Scientist: How does a minibinder grip a surface where exposed aromatic rings sit among charged side chains and bare backbone? Covering the rings can pay off, but polar groups stripped of water need new partners. The target is bacterial S-ribosylhomocysteine lyase.

Its sequence is: MAKVESFELDHNLVKAPYVRRAGVEEQGEARIEKYDLRFLQPNQDALPTGALHTLEHLLAVNLRDYLTGVIDLSPMGCRTGFYLILWGNHTPEEIRDALTTVLEKHVVAATSVPAVSAKECGNYRDHSLFSAQEYARQVLQQGISSDPFLRK

The starting binder is: QKFLSYDEIYDLLKSALSNLDSEYEYEIVNYAEERIYRYFRNDPYLRRNFRLIDTYLEDIETDDDDDTYAYLKVQILYNGKYYHFYIKIKIR

Structure prediction before any mutation:
């Protein structure tokens, strides 16, 4: 079987919510880092599709104000979190702190969803700000760890 | 101890979503989920025993009388088991 990093993580042992460095790629002077932003406990819960989609839009727009080099933010197919890809040198703690701030200041406090027209969005009908905010509050109440195996 | 049947849960969801009024298509799921969540939070049994897993807008149809309907697929987790409901509601 081909080696896929996500398949080597024991999803039953992690304790969501967390930020985890999922990979690093280096070629010459270029460095790209990939982070697992896990909102919900794997195999136990999933974000409703409207909440997932709205969170993607809010996080994609707002994380760029707190983190340099953001390349992409993408939802996981299992709907338990997101992957964040960025240039440069970051730490799980930095990513965790930025994510916490964006959820507090830009998701919970949001009054609208960015990019909800059919032109800007591939499934513009599938959004829920209310549910995105409810899950953001839940994640903030639990606290986001920077270690997938410890709640610190 | 109260156990709700499939039909009782369907009626609950239908009632929660009755008279849902939405001007914009991108707000239908938002308002539907808000109504379902509010209902779950107002009843201690439902808050403890139900989880809304997904609400998906499958279609919007306007009929010859200029009435518009939303077709929703709602997935609930209740007592460890998943339930799927297909709900048609008038939204305009």
């Amino acid at each position: 079987m081909a080696k896929v990093e996500s398949f080597e993580l024991d999803h039953n042992l992690v304790k969501a919510p967390y930020v985890r460095r999922a990979g690093v790629e280096e070629q010459g002077e270029a460095r790209i880092e990939k982070y697992d932003l896990r909102f919900l406990q794997p195999n136990q819960d999933a974000l409703p599709t409207g909440a997932l989609h709205t969170l993607e839009h809010l996080l994609a727009v707002n994380l760029r104000d707190y983190l340099t080099g953001v390349i992409d933010l993408s939802p996981m197919g299992c709907r338990t979190g997101f992957y964040l890809i960025l240039w440069g040198n970051h730490t799980p703690e930095e990513i965790r702190d930025a994510l916490t701030t964006v959820l507090e200041k830009h998701v919970v406090a949001a009054t609208s969803v960015p990019a909800v027209s059919a032109k800007e969005c591939g499934n513009y009908r599938d959004h829920s700000l209310f549910s995105a905010q409810e899950y953001a509050r839940q994640v903030l109440q639990q606290g986001i760890s920077s270690d997938p195996f410890l709640r610190k | 101890q109260k156990f709700l049947s499939y039909d009782e849960i369907y009626d609950l969801l239908k009632s929660a979503l009755s008279n849902l009024d939405s001007e914009y298509e991108y707000e239908i799921v938002n308002y539907a989920e808000e109504r379902i969540y509010r209902y779950f939070r107002n009843d201690p049994y439902l808050r403890r025993n139900f989880r809304l897993i997904d609400t998906y807008l499958e279609d919007i149809e306007t009929d010859d009388d200029d009435d518009t309907y939303a077709y929703l697929k709602v997935q609930i987790l209740y007592n460890g088991k998943y339930y799927h409901f297909y709900i048609k509601i008038k939204i305009r």

Colleague: The structures and binding outcomes here all come from computational prediction, with nothing measured. The binder's second helix faces the target's loop around R125 and the helix bearing F130, while its first strand reaches toward target D45 and T49.

Scientist: The first trial swaps two binder residues, E33F and I53K. What do they replace?

Colleague: E33, on the helix, hydrogen-bonds to target S128 and S131, while I53, on the strand, only grazes the loop around target D45. The variant is predicted to bind far better and becomes the best design so far. F33 nestles against target P48, F130 and S131, and K53 forms a salt bridge with D45. Binder R38 now reaches target F130, and binder Y37 hydrogen-bonds to target E134 as R41 loses its bridge there. Burying a ring and pairing charges could both contribute.

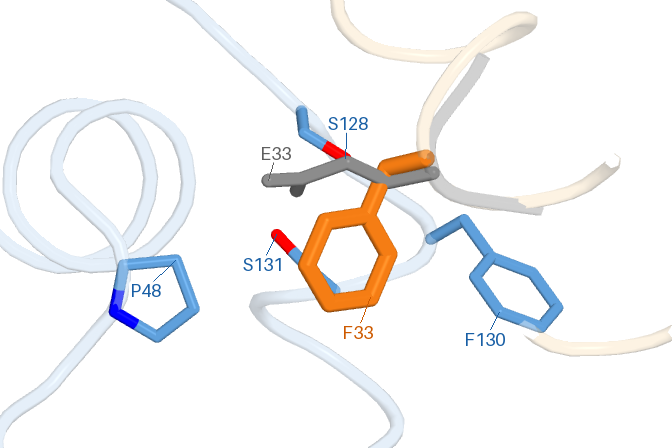
E33F beside target P48, S128, F130 and S131, with the old side chain gray, the new one orange and the target blue. Each close-up shows one of several predicted models, with close polar atoms joined by dashes; the text follows the consensus of the predictions, so the two can differ.

Scientist: Building on that, what about R38Y with K53V?

Colleague: R38 rests on target F130, and K53 pairs with target D45. Predicted binding is reduced. Y38 still touches F130, but V53 merely brushes target P48, so the missing salt bridge is a plausible cause.

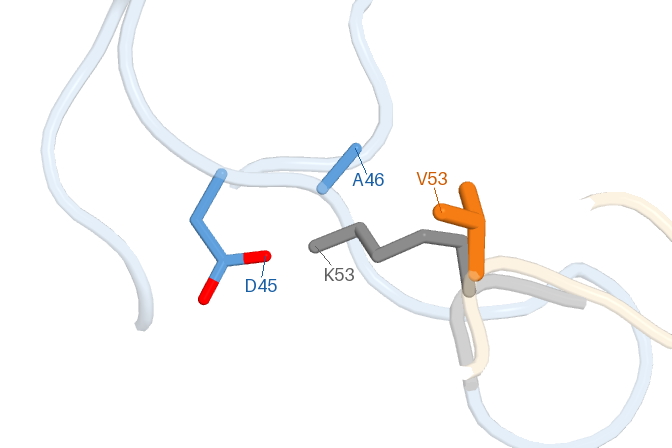
K53V with target D45 and A46.

Scientist: And K53H with Y56L?

Colleague: Besides K53's bridge, this involves strand residue Y56, which hydrogen-bonds to target N123 and lies against D126. The variant is expected to be a much weaker binder. H53 hydrogen-bonds to target R79, binder D54 also pairs with R79, and L56 touches target T49. These contacts apparently cannot replace the old ones: histidine is mostly uncharged, and leucine has no hydroxyl.

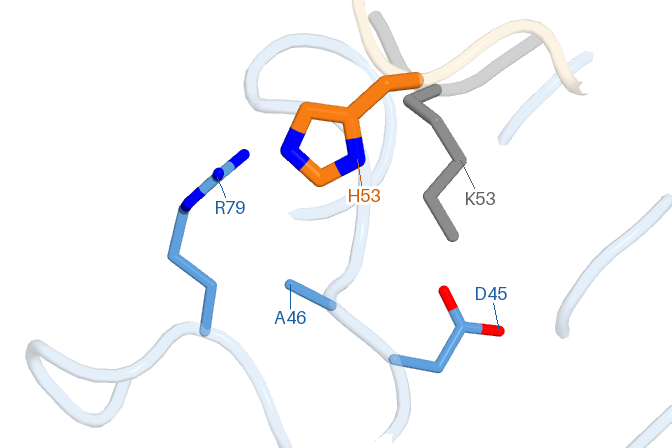
K53H among target D45, A46 and R79.

Scientist: What happens with E25D and D54N?

Colleague: E25, on the helix, hydrogen-bonds to target Y124 and pairs with R125. D54 touches target P48 and hydrogen-bonds to T49, including its backbone. This pair is predicted to bind better, so it becomes the best design so far. D25 keeps the salt bridge but leaves Y124, and N54 makes the same contacts as aspartate. The contacts don't explain the gain, though a neutral amide may be cheaper to bury than a carboxylate.

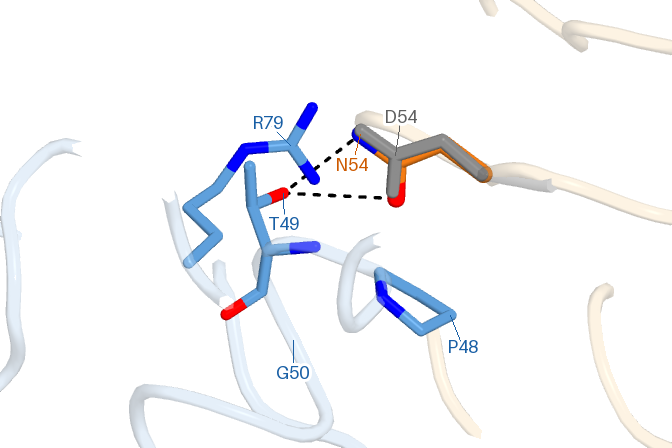
D54N near target P48, T49, G50 and R79.

Scientist: From there, how do N30H and Y56S fare?

Colleague: N30, on the helix, hydrogen-bonds to target S128 and the backbone of L129 and F130, while Y56 holds target N123 and D126. Predicted binding is sharply reduced, and no reliable arrangement of the complex emerges. Histidine may fit poorly against that backbone, and serine is probably too short to stand in for tyrosine.

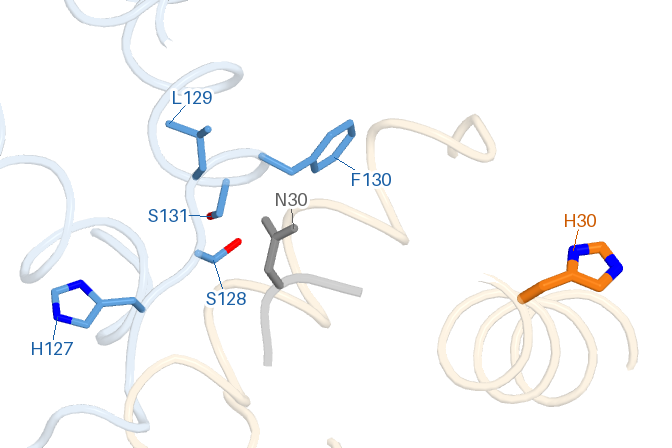
N30H overlaid on the earlier design's pose, with target H127, S128, L129, F130 and S131.

Scientist: Suppose R38Y comes with N54Q?

Colleague: R38 leans on target F130, and N54 sits against target P48 and T49. That combination is predicted to bind worse. Y38 retains F130, and Q54 still hydrogen-bonds to T49 but loses P48. The longer amide may fit less snugly, although R38Y, present in an earlier weaker variant too, could be responsible.

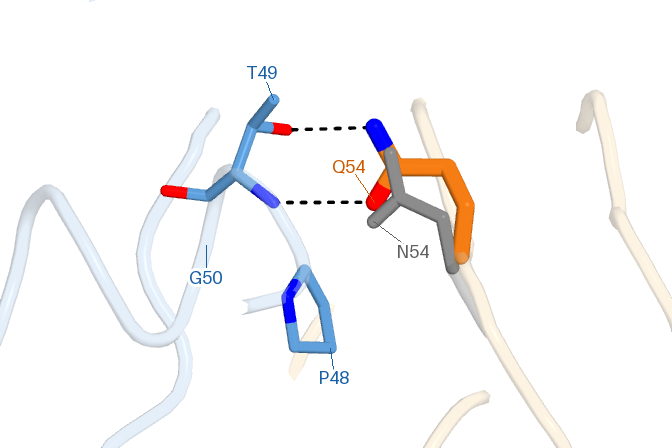
N54Q beside target P48, T49 and G50.

Scientist: What about E34D and Y37W, along the helix?

Colleague: Both original residues touch target F130, and Y37 also hydrogen-bonds to target E134. A weaker binder is expected. D34 and W37 stay against F130, and W37 touches E134, but the hydrogen bond disappears. Tyrosine's hydroxyl may matter more than a larger ring.

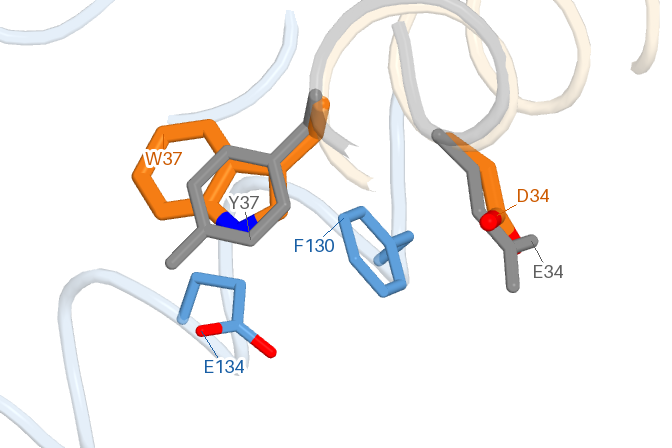
Y37W and E34D with target F130 and E134.

Scientist: Next comes D25E with V29I.

Colleague: D25 pairs with target R125, and V29, a helical turn away, scarcely meets that loop. The variant is predicted to bind worse. E25 regains the hydrogen bond to target Y124, and I29 presses against target D126 and H127, but binder Y56 loses its bond to target N123. Extra bulk may nudge the loop out of register.

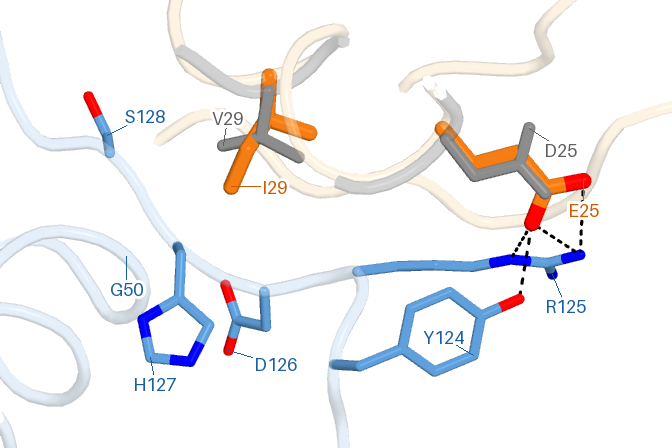
V29I and D25E with target G50 and the loop from Y124 to S128.

Scientist: And Y26D with V29A?

Colleague: Y26, on the helix, covers target V116 and Y124, whereas V29 makes only glancing contact. Predicted binding is greatly reduced, leaving the binder's placement uncertain. Putting a charge where a ring covered nonpolar surface seems costly, though alanine could also loosen the packing.

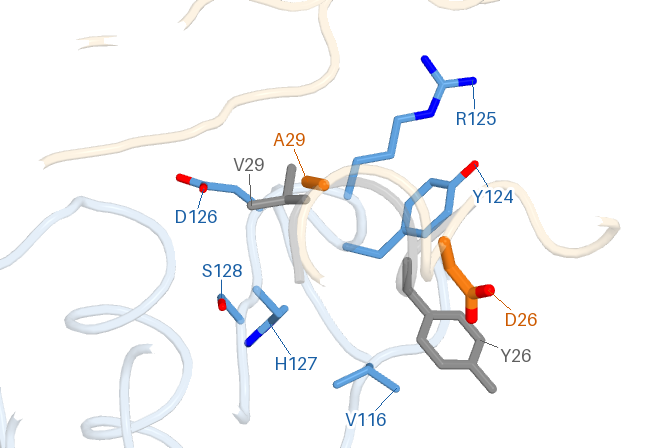
Y26D and V29A near target V116 and the loop from Y124 to S128.

Scientist: How does D25E do alongside E34I?

Colleague: D25 bridges to target R125, and E34 lies on target F130. This design is expected to be a weaker binder. E25 again adds the bond to target Y124, and I34 touches F130, but binder R38 loses its contact with that ring. Both trials restoring glutamate fare worse, hinting that aspartate suits position 25, though neither isolates it.

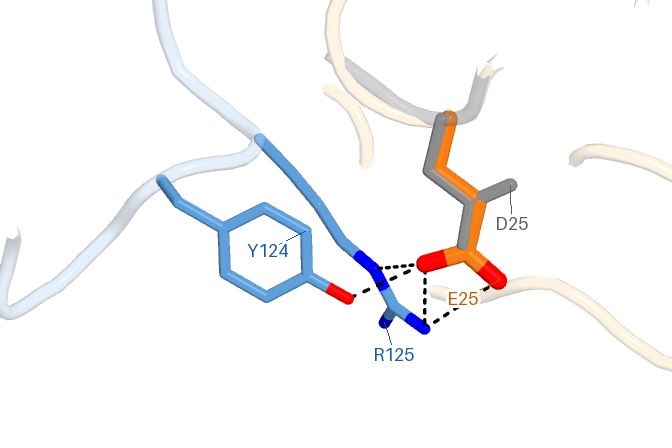
D25E with target Y124 and R125.

Scientist: What do E34Y and Y37K do?

Colleague: E34 and Y37 flank target F130, with Y37 bonded to target E134. The result is predicted to bind far worse, with no dependable model of the complex. Lysine could in principle pair with E134, but it lacks tyrosine's flat face, and a ring at 34 may not compensate.

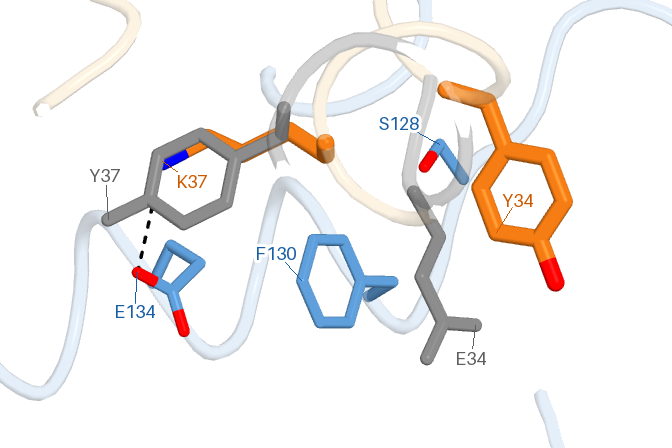
Y37K and E34Y near target S128, F130 and E134.

Scientist: Consider F33R with N54S.

Colleague: F33 sits among target P48, F130 and S131, and N54 hydrogen-bonds to target T49. Predicted binding is much reduced, and the docking is unresolved. Arginine probably brings charge into a largely nonpolar niche, while serine may fall short of T49.

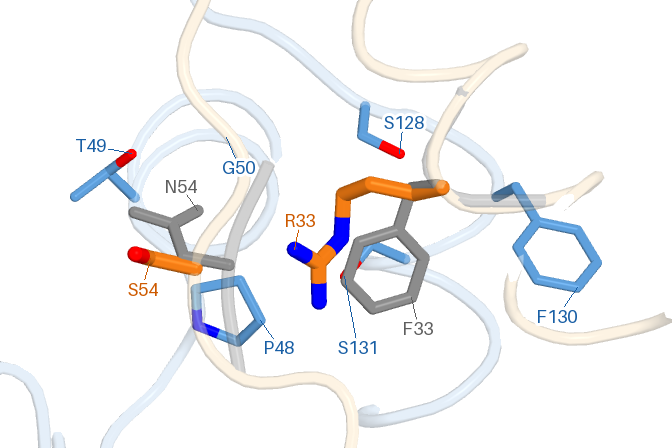
F33R and N54S superimposed on the earlier design's pose, with target P48, T49, F130 and S131.

Scientist: And Y37Q with K53P?

Colleague: Y37 engages target F130 and E134, and K53 pairs with target D45. A far weaker binder is expected, and its position cannot be trusted. Glutamine gives up the ring, while proline removes the charge and may distort the strand.

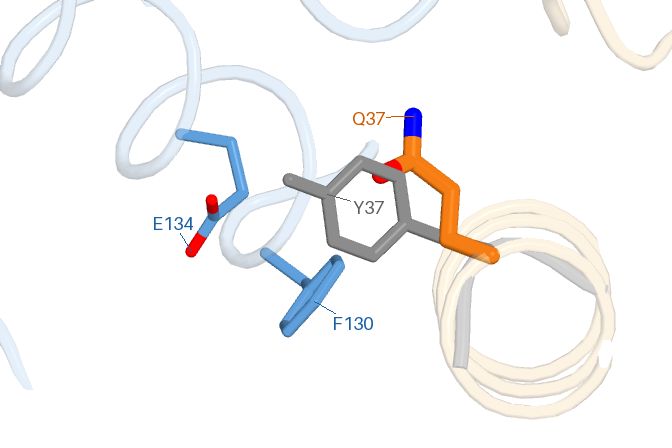
Y37Q placed on the earlier design's pose, beside target F130 and E134.

Scientist: What about N30G and F33Q?

Colleague: N30 bonds to target S128 and the nearby backbone, and F33 lies between target P48 and F130. The pair is predicted to bind worse. G30 makes hardly any contact, and Q33 hydrogen-bonds to S128 but gives up the ring's packing. Binder Y26 also leaves target Y124, and binder R38 leaves F130, suggesting the whole helix sits more loosely.

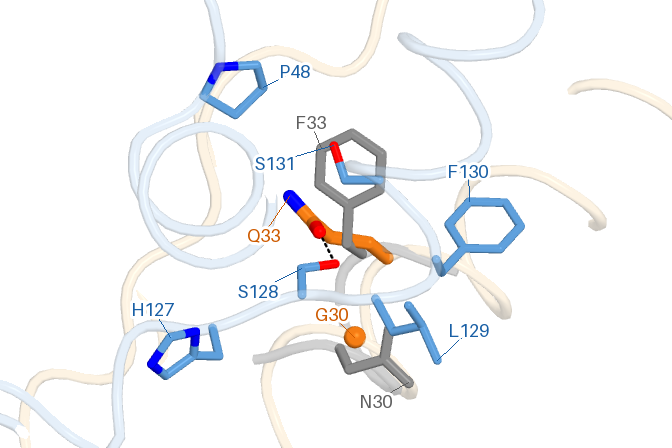
N30G and F33Q with target P48 and the stretch from H127 to S131.

Scientist: How does F33A fare with I89K?

Colleague: F33 contacts target P48, F130 and S131, while I89, on the third strand, has no lasting contact with the target. Predicted binding is heavily reduced, without a credible bound structure. Alanine probably leaves a gap, but lysine might separately disturb the binder's fold.

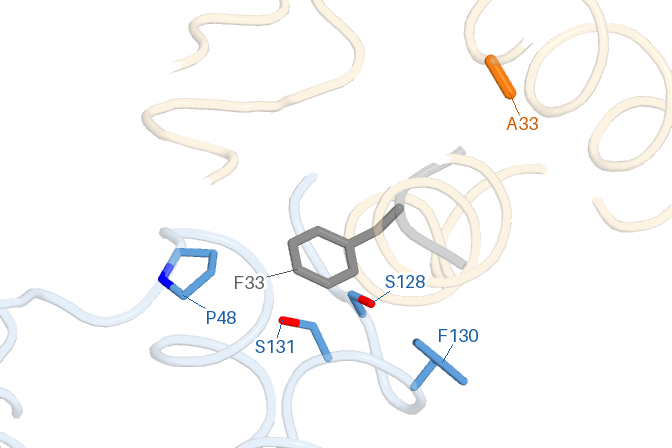
F33A overlaid on the earlier design's pose, near target P48, S128, F130 and S131.

Scientist: And F33N with R51L?

Colleague: F33 occupies that same niche, and strand residue R51 forms a salt bridge with target D45. This variant is predicted to bind much worse, and where it sits is unclear. Losing the ring and losing the charge pair could each matter.

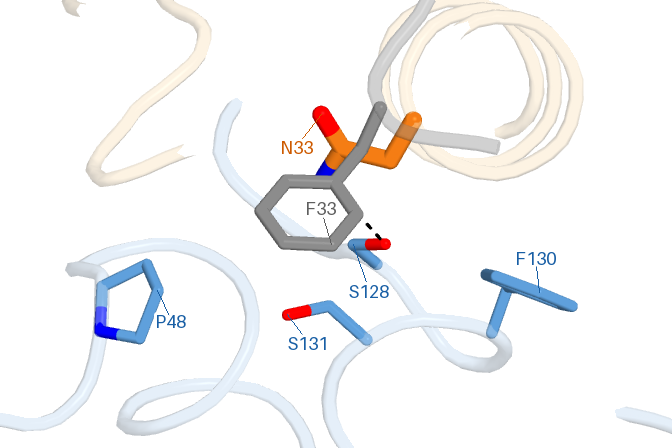
F33N with target P48, S128, F130 and S131.

Scientist: Which design comes out best overall?

Colleague: The one carrying E25D, E33F, I53K and D54N, which is predicted to bind far better than the start.

Its sequence is: QKFLSYDEIYDLLKSALSNLDSEYDYEIVNYAFERIYRYFRNDPYLRRNFRLKNTYLEDIETDDDDDTYAYLKVQILYNGKYYHFYIKIKIR

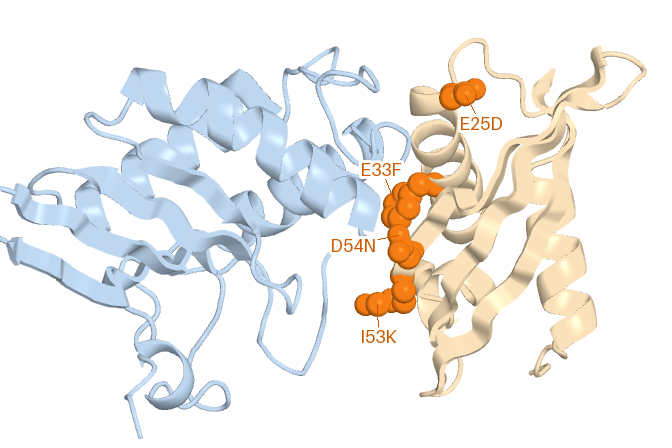
The final complex, with the target pale blue, the binder pale orange and side chains that differ from the start as orange spheres.

Scientist: So what does this target want from a binder?

Colleague: Since the swaps come in pairs, individual preferences are inferences. The predictions favor rings over its nonpolar patches: binder F33 against target P48 and F130, Y26 over target V116 and Y124, and Y37 on target F130, with its hydroxyl reaching E134.

They also favor well-matched polar partners: binder N30 for target S128 and the adjoining backbone, N54 for target T49, and Y56 for target N123. Positive charges at binder 51 and 53 meet target D45, while binder D25 pairs with target R125, which binder L57 and I60 also touch.

Avoid small or polar residues at 33, replacing the tyrosines, or giving up the positive charges facing D45. Be wary, too, of lengthening side chains at 25, 29 or 54, since more reach does not necessarily improve predicted binding.